# Shaping a minibinder for a DUF6841 domain-containing protein

Target, a bacterial DUF6841 domain-containing protein: MKHPDRTTLLATLLLTISVSLLSNAPAAGQELSAAQTALIEAQAQRHVERYYNFYYERNPEALSTEIFTLPWYTLGANGITARSTEAENLAFFSSAIAGLLDRGWDKSTFRTKTVCVLNAGSAIVSGTNTRSRADGSIMSVGGVSYMLGTTSEGWRIFSFASHPPDKLLDCADG

Starting minibinder, 63 residues: SSNRKLSKEEKEQIKIALRRFLEEHGFDEKYYEMFKKFLEKVKTVDELVDFAEKVVDYLLKQQ

Modelled complex:
């Protein structure tokens, strides 16, 4: 077998596990089992954590290639912005990190409020982004809701919307 | 949630999936026997994701 990369091989293993759990679920066909839902929640949340970790590492190359679909979208108050290529992503994240550092930023911390599993291949992760300085002082607290889906290379963020922290999504548990 | 515990029945299905995955990727039965022992210690869905990552990392080192 040729060398699939880590992400592809992991996505394949987790998909195989998920399918096995579905085949033992009630015959509804489109309903997820509790185990499948929990597995999707874990994967979606871990992918958002990877995103924040790459920012902490100041790694715009990983941000540009490993986190998002191409294209991907920001849903802002003034409309939708798209980035369609790895080069656009690299420029975007390089500029974002530089701008944050210029303002005294040290790290962003995401705290998940909820993971809303929509179907076997999509989820929304909603929570707060706290930006802090090296001395621990708080620069900002905002809400953000990420829409994720599966691709041949695993989970990716398709879009997100930044919003006030009191607008976090709430969906049924489990 | 990711802290959800896996039932005995769910762990049996996961063993089947693991064996199928290994077979489809050309890995010898000895890999299944080894990983099965570790899977038996997995209790929660979050631990299952950790397990899957460790399986993949181990297999990549074998190439």
């Amino acid at each position: 077998m040729k060398h699939p990369d880590r992400t592809t091989l992991l996505a394949t293993l987790l998909l195989t596990i998920s399918v096995s759990l579905l085949s033992n679920a009630p015959a509804a066909g489109q309903e997820l089992s509790a185990a499948q839902t929990a597995l999707i929640e874990a994967q979606a949340q871990r992918h958002v954590e990877r995103y924040y970790n790459f920012y902490y590492e100041r790694n715009p190359e990983a941000l540009s290639t490993e986190i998002f679909t191409l294209p991907w979208y920001t849903l802002g108050a003034n409309g939708i912005t798209a980035r369609s290529t790895e080069a656009e992503n690299l420029a975007f994240f390089s500029s974002a990190i530089a701008g944050l550092l210029d303002r005294g930023w040290d790290k962003s911390t995401f705290r998940t409020k909820t993971v809303c599993v929509l179907n076997a291949g999509s989820a929304i992760v909603s929570g707060t982004n706290t930006r802090s300085r090296a001395d621990g002082s708080i620069m900002s607290v905002g809400g953000v809701s990420y829409m994720l889906g599966t691709t041949s290379e695993g989970w990716r963020i398709f879009s997100f919307a930044s919003h006030p922290p009191d607008k976090l999504l709430d969906c049924a548990d489990g | 949630s990711s802290n959800r515990k896996l039932s005995k029945e769910e762990k049996e299905q996961i063993k089947i999936a693991l064996r199928r995955f290994l077979e489809e990727h050309g890995f010898d039965e000895k890999y299944y026997e080894m990983f099965k022992k570790f899977l038996e210690k997995v209790k929660t869905v979050d631990e299952l994701v950790d397990f899957a990552e460790k399986v993949v990392d181990y297999l990549l080192k074998q190439q």

The site spans two helical stretches of the target. One, from R6 to L21, is rich in hydrophobic side chains. The other runs from an alanine-rich patch (A34, A35, A38) to R46. The binder meets them with helices 1 and 3 and both chain ends.

All structures and binding effects here are computed, and none has been tested experimentally. Each variant is built on and compared with the working design, the best so far, which is initially the starting sequence.

## Helix 1 and the salt bridge to target R6

Is A17K+L60P something I'd regret ordering?

Prediction: Probably; binding gets much worse. Binder A17 normally rests against target T16 and I17, and binder L60 against target R6 and L9, but the variant cannot be reliably placed. Lysine may crowd the interface and proline may break helix 3, and their effects cannot be separated.

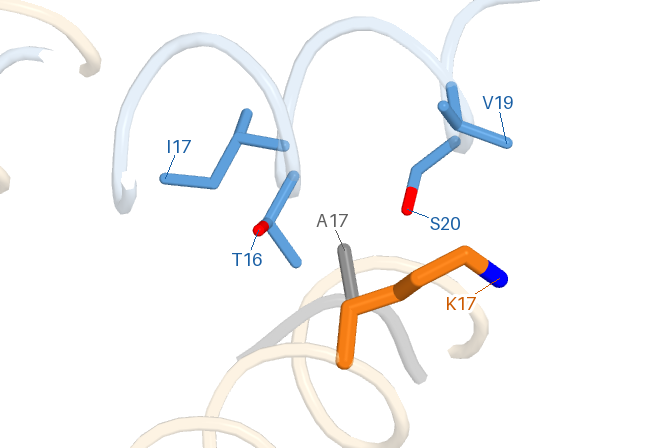
A17K beside target T16, I17 and S20, with the old side chain gray, the new one orange and target residues blue. Only one of the repeated predictions is pictured each time, with dashes for its possible hydrogen bonds; some don't hold up in repeat predictions, and the text doesn't count them.

Does A17N+D57H favour or disfavour binding?

Prediction: It disfavours binding. Binder N17 trades packing against target T16 and I17 for a hydrogen bond to target S20, while binder H57 loses the salt bridge to target R6. Nearby contacts also shift, and the gains apparently fail to cover the losses.

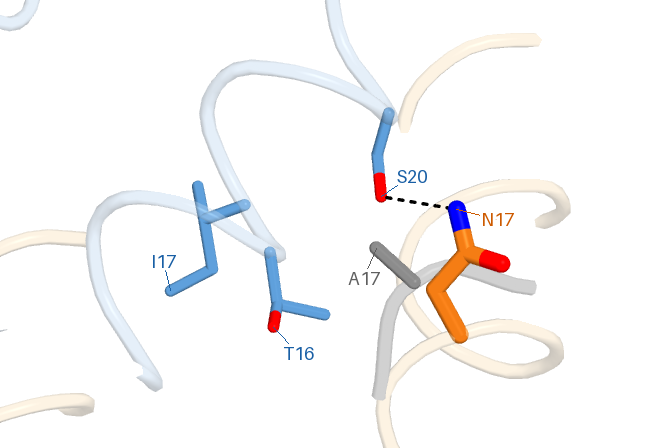
A17N with target T16, I17 and S20.

If we make D57E, do we lose affinity?

Prediction: No, affinity stays about the same. The longer acid keeps the salt bridge to target R6, suggesting that either length serves. Binder Q63 loses its hydrogen bond to target H3, and the mutation is not kept.

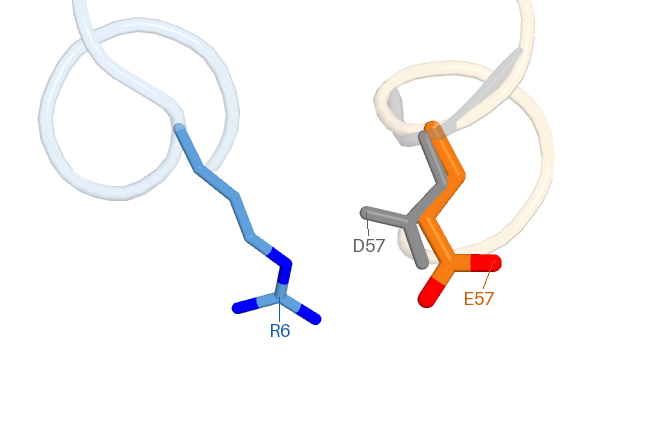
D57E with target R6.

## The middle of helix 3 and its surroundings

What does L48E+V49F do to binding?

Prediction: It weakens binding greatly. Binder L48 lies against target I17 and binder V49 against target R46, whereas the variant has no dependable bound arrangement. A charge on a hydrophobic surface, an oversized ring, or both could be responsible.

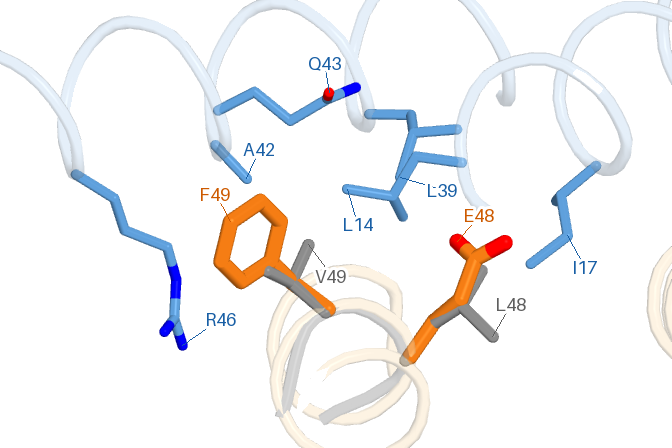
L48E+V49F laid onto the earlier design's pose, near target I17, L39 and R46.

Would I regret ordering E10L+D57N?

Prediction: Probably; binding falls sharply. The mutations replace binder E10, which touches target L21, and remove the charge that pairs with target R6. The modelled complex is too uncertain to show which matters more.

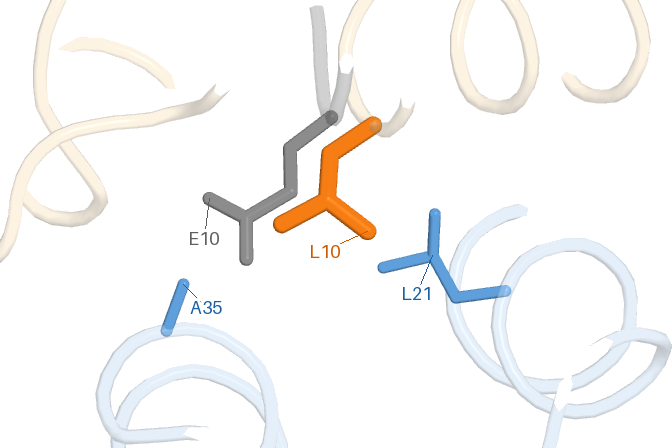
E10L with target L21 and A35.

Is A52K favourable or unfavourable for binding?

Prediction: It is strongly unfavourable. Binder A52 fits against target L13 and L14, where a long, charged lysine probably finds neither room nor water. No convincing bound structure emerges.

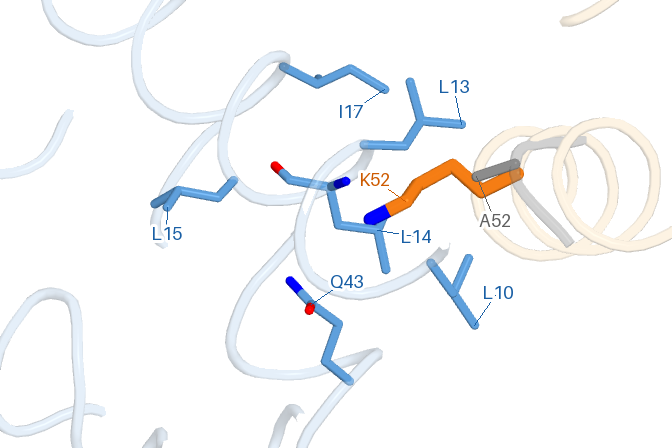
A52K laid onto the earlier design's pose, among target L10, L13, L14 and I17.

Does making E53Q cost affinity?

Prediction: Yes, a great deal. Binder E53 leans on target L10 and forms a salt bridge with target R46. Glutamine has nearly the same shape but leaves the binder's placement uncertain, which suggests that the charge matters.

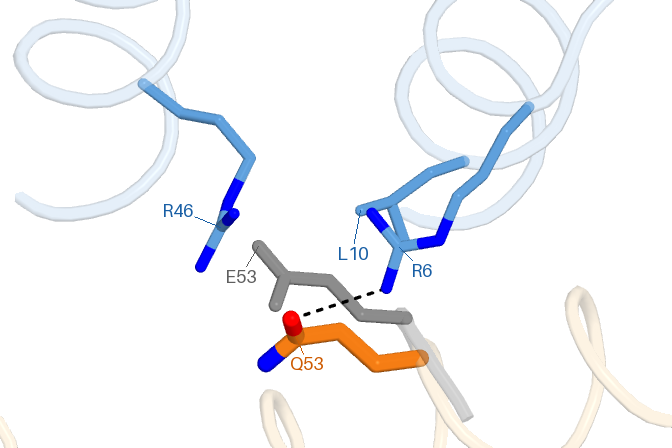
E53Q with target R6, L10 and R46.

How does V49W affect binding?

Prediction: It weakens binding severely. Binder V49 sits against target R46, and with tryptophan there is no trustworthy model of the complex. The rigid double ring is probably too large for this spot.

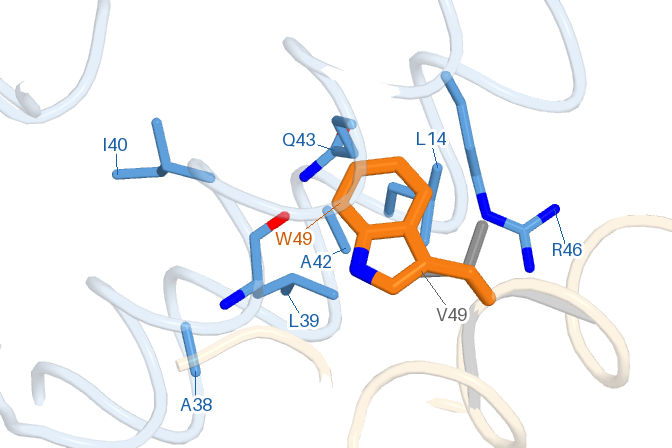
V49W laid onto the earlier design's pose, among target L14, L39, A42, Q43 and R46.

Is D50E+E53L an order I'd regret?

Prediction: Probably; binding gets worse. Binder L53 still touches target L10, but binder E50 finds no lasting partner. Target R46 loses its salt bridges to both positions and to binder D46, and new hydrogen bonds to target S20 and S33 do not appear to compensate.

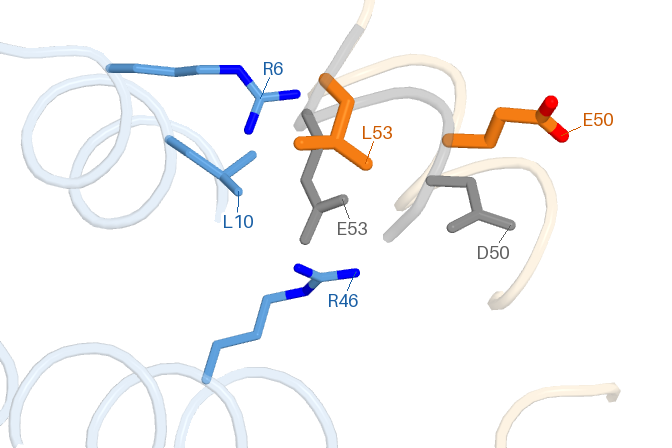
D50E+E53L with target R6, L10 and R46.

Does S1A+E53F help or hinder binding?

Prediction: It hinders binding. Binder position 1 loses its backbone hydrogen bond to target E41, and binder F53 lies against target L10 and R46 without a salt bridge. Hydrophobic packing may partly offset the missing charge, which would fit both this variant and the E53L pair faring better than E53Q, though their second mutations blur the comparison.

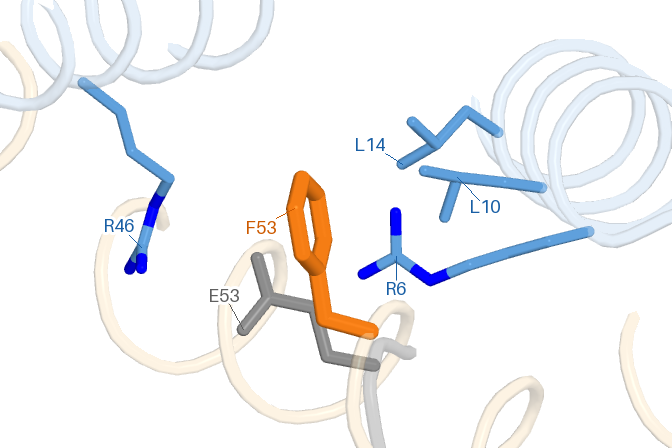
E53F with target R6, L10, L14 and R46.

## The hydrophobic face and its edges

If we make V45M, does affinity drop?

Prediction: No, it is roughly unchanged. Methionine keeps valine's contacts with target A38 and L39 and also reaches target A35. The extra reach brings no evident benefit, so the starting sequence remains the working design.

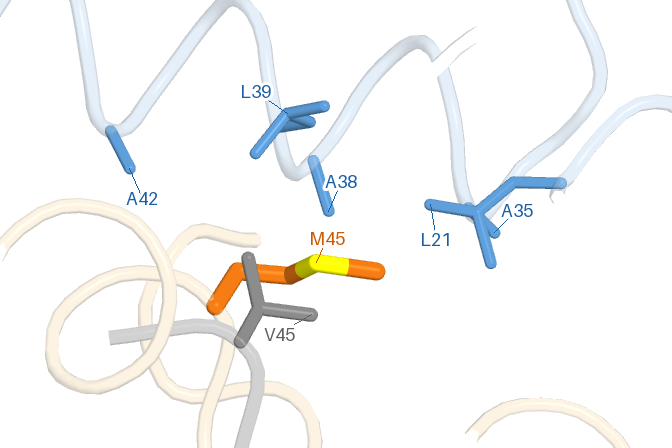
V45M with target A35, A38 and L39.

What does E10M do to binding?

Prediction: It weakens binding. Methionine touches target L21 as glutamate does, while binder R4 loses contact with target A35. These small differences do not clearly explain the result.

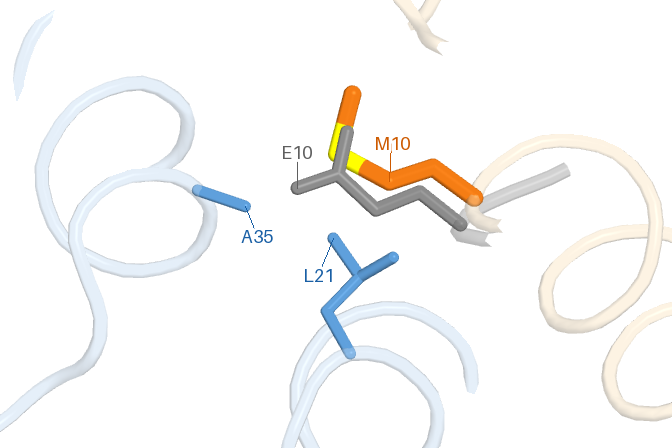
E10M with target L21 and A35.

Would ordering A17R+D46P be a cause for regret?

Prediction: Probably; binding gets far worse. Arginine may crowd target T16 and I17, where alanine fits. Proline replaces binder D46, which holds target R46 through a salt bridge and a backbone hydrogen bond. Without a reliable complex, neither mutation can be singled out.

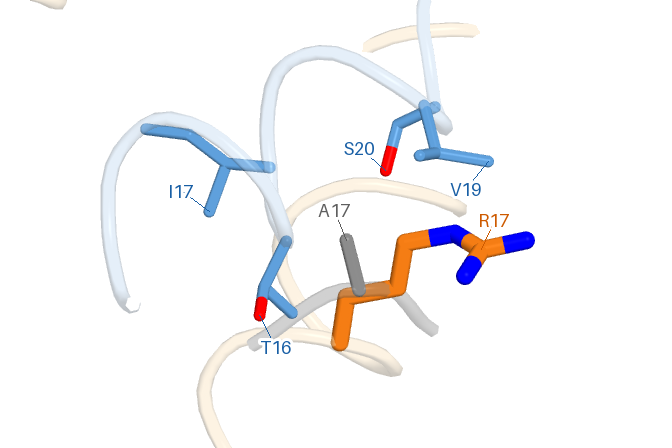
A17R with target T16, I17 and S20.

Does H25N+L48A favour or disfavour binding?

Prediction: It disfavours binding. Binder N25 only grazes target L9, against which histidine rests, and binder A48 has no lasting hold on target I17. Both replacements are smaller and plausibly leave hydrophobic surface uncovered. Binder Q63 also loses its hydrogen bond to target H3.

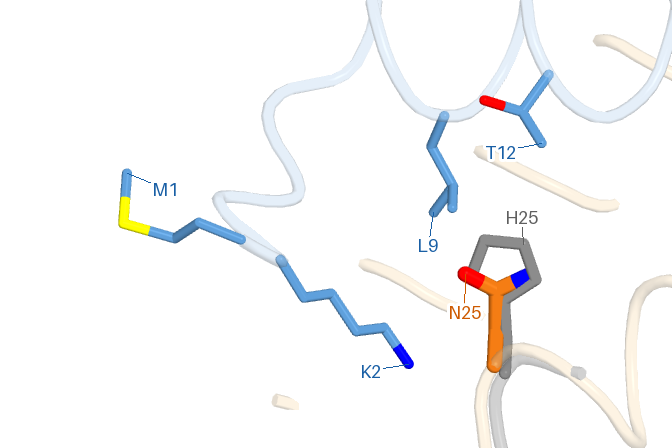
H25N with target L9 and T12.

If we make V49L, do we lose affinity?

Prediction: No, we gain it. Where valine touches only target R46, leucine also meets target L14, L39, A42 and Q43. It seems to fill a pocket between the helical stretches without the bulk of an aromatic ring. Binder E53 gains a salt bridge to target R6, although binder S1 and Q63 lose their hydrogen bonds to the target. V49L enters the working design.

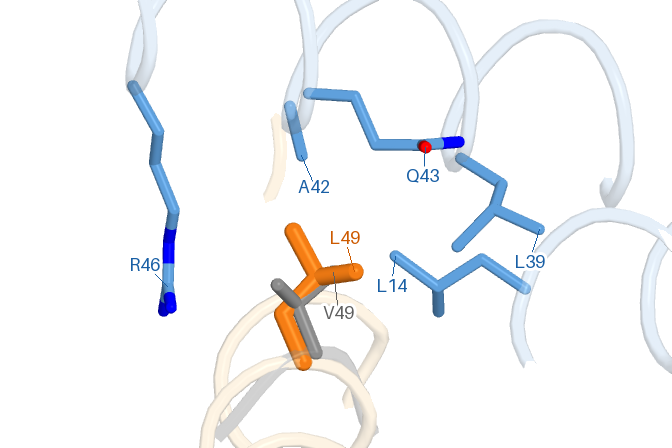
V49L with target L14, L39, A42, Q43 and R46.

## The two ends of the interface

What does E10L+Q63N do to binding?

Prediction: It weakens binding greatly. Binder L10 keeps glutamate's contact with target A35 but loses target L21, and binder N63 gives up a faint touch on target H3. Binder L48 also parts from target I17, hinting at a wider shift, though these changes hardly explain so large a drop.

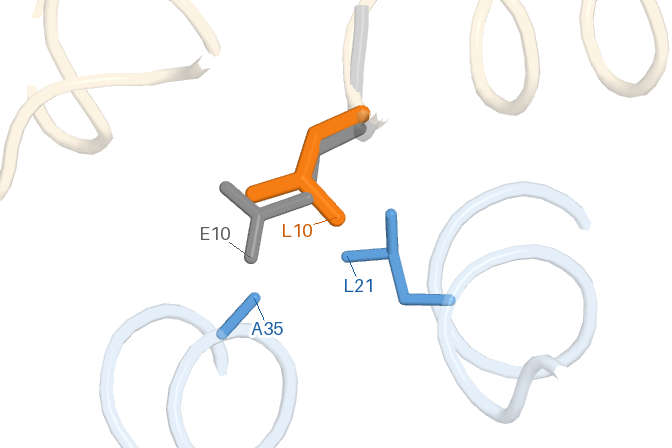
E10L with target L21 and A35.

Is V56T something I'd regret ordering?

Prediction: Not really; binding is about the same. Threonine resembles valine in shape and stays against target L9 and L10, though it loses contact with target R6. The working design is unchanged.

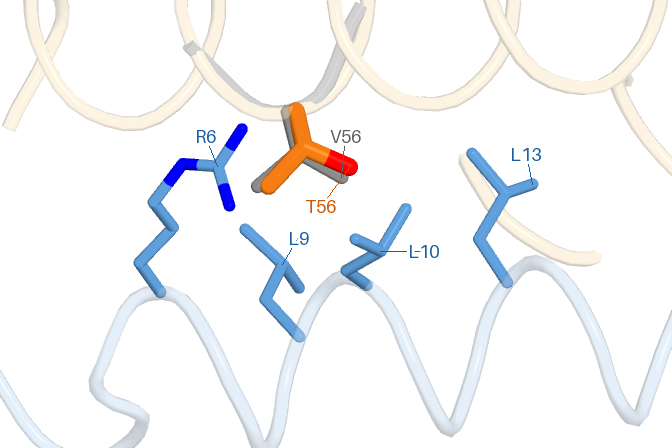
V56T with target R6, L9 and L10.

Does V45I+V56T help or hinder binding?

Prediction: It helps binding. Binder I45 meets target A38 and L39, and binder T56 meets target R6, L9 and L10, just as the valines do. Since V56T alone is neutral, the gain probably comes from V45I or from the combination, perhaps through a snugger fit against the same partners. Both mutations join the working design.

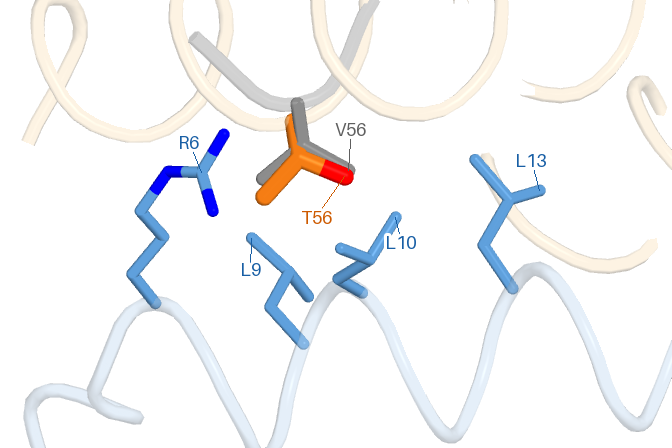
V56T with target R6, L9, L10 and L13.

Does making R4Y+Q63M cost affinity?

Prediction: No, affinity rises. Binder Y4 covers target A34, A35 and A38 as arginine does, and its ring may suit this nonpolar patch better. At the other chain end, binder M63 settles against target P4, whereas glutamine merely brushes target H3. Either could account for the gain, and both are kept.

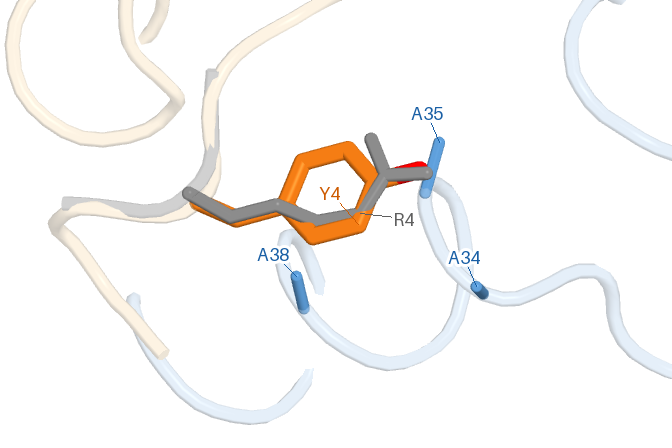
R4Y with target A34, A35 and A38.

## The whole interface

The best design overall carries R4Y+V45I+V49L+V56T+Q63M. It is predicted to bind far better than the start, with a confidently modelled interface.

Final sequence: SSNYKLSKEEKEQIKIALRRFLEEHGFDEKYYEMFKKFLEKVKTIDELLDFAEKVTDYLLKQM

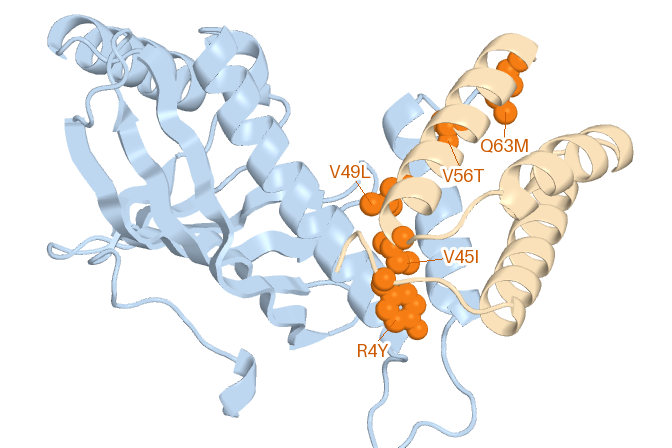
The final complex, with the target pale blue, the binder pale orange and side chains that differ from the start as orange spheres.

The predictions favour a hydrophobic core flanked by acids. On binder helix 3, leucine at 49 fills the space between the target's helical stretches, supported by I45, L48 and a small A52, while position 56 accepts valine or threonine. Helix 1 adds I14, a small A17, F21 and H25. Binder D46, D50 and E53 pair with target R46, and E53 and either acid at 57 pair with target R6. Tyrosine at binder position 4 and methionine at 63 are favoured as a pair.

The predictions argue against aromatic bulk at binder position 49, lysine at 52, neutralising 53 and replacing E10 with a hydrophobic residue. Larger residues at 17, a charged or shortened 48, an uncharged 57 and prolines in helix 3 also look unfavourable, though each appears only alongside another mutation.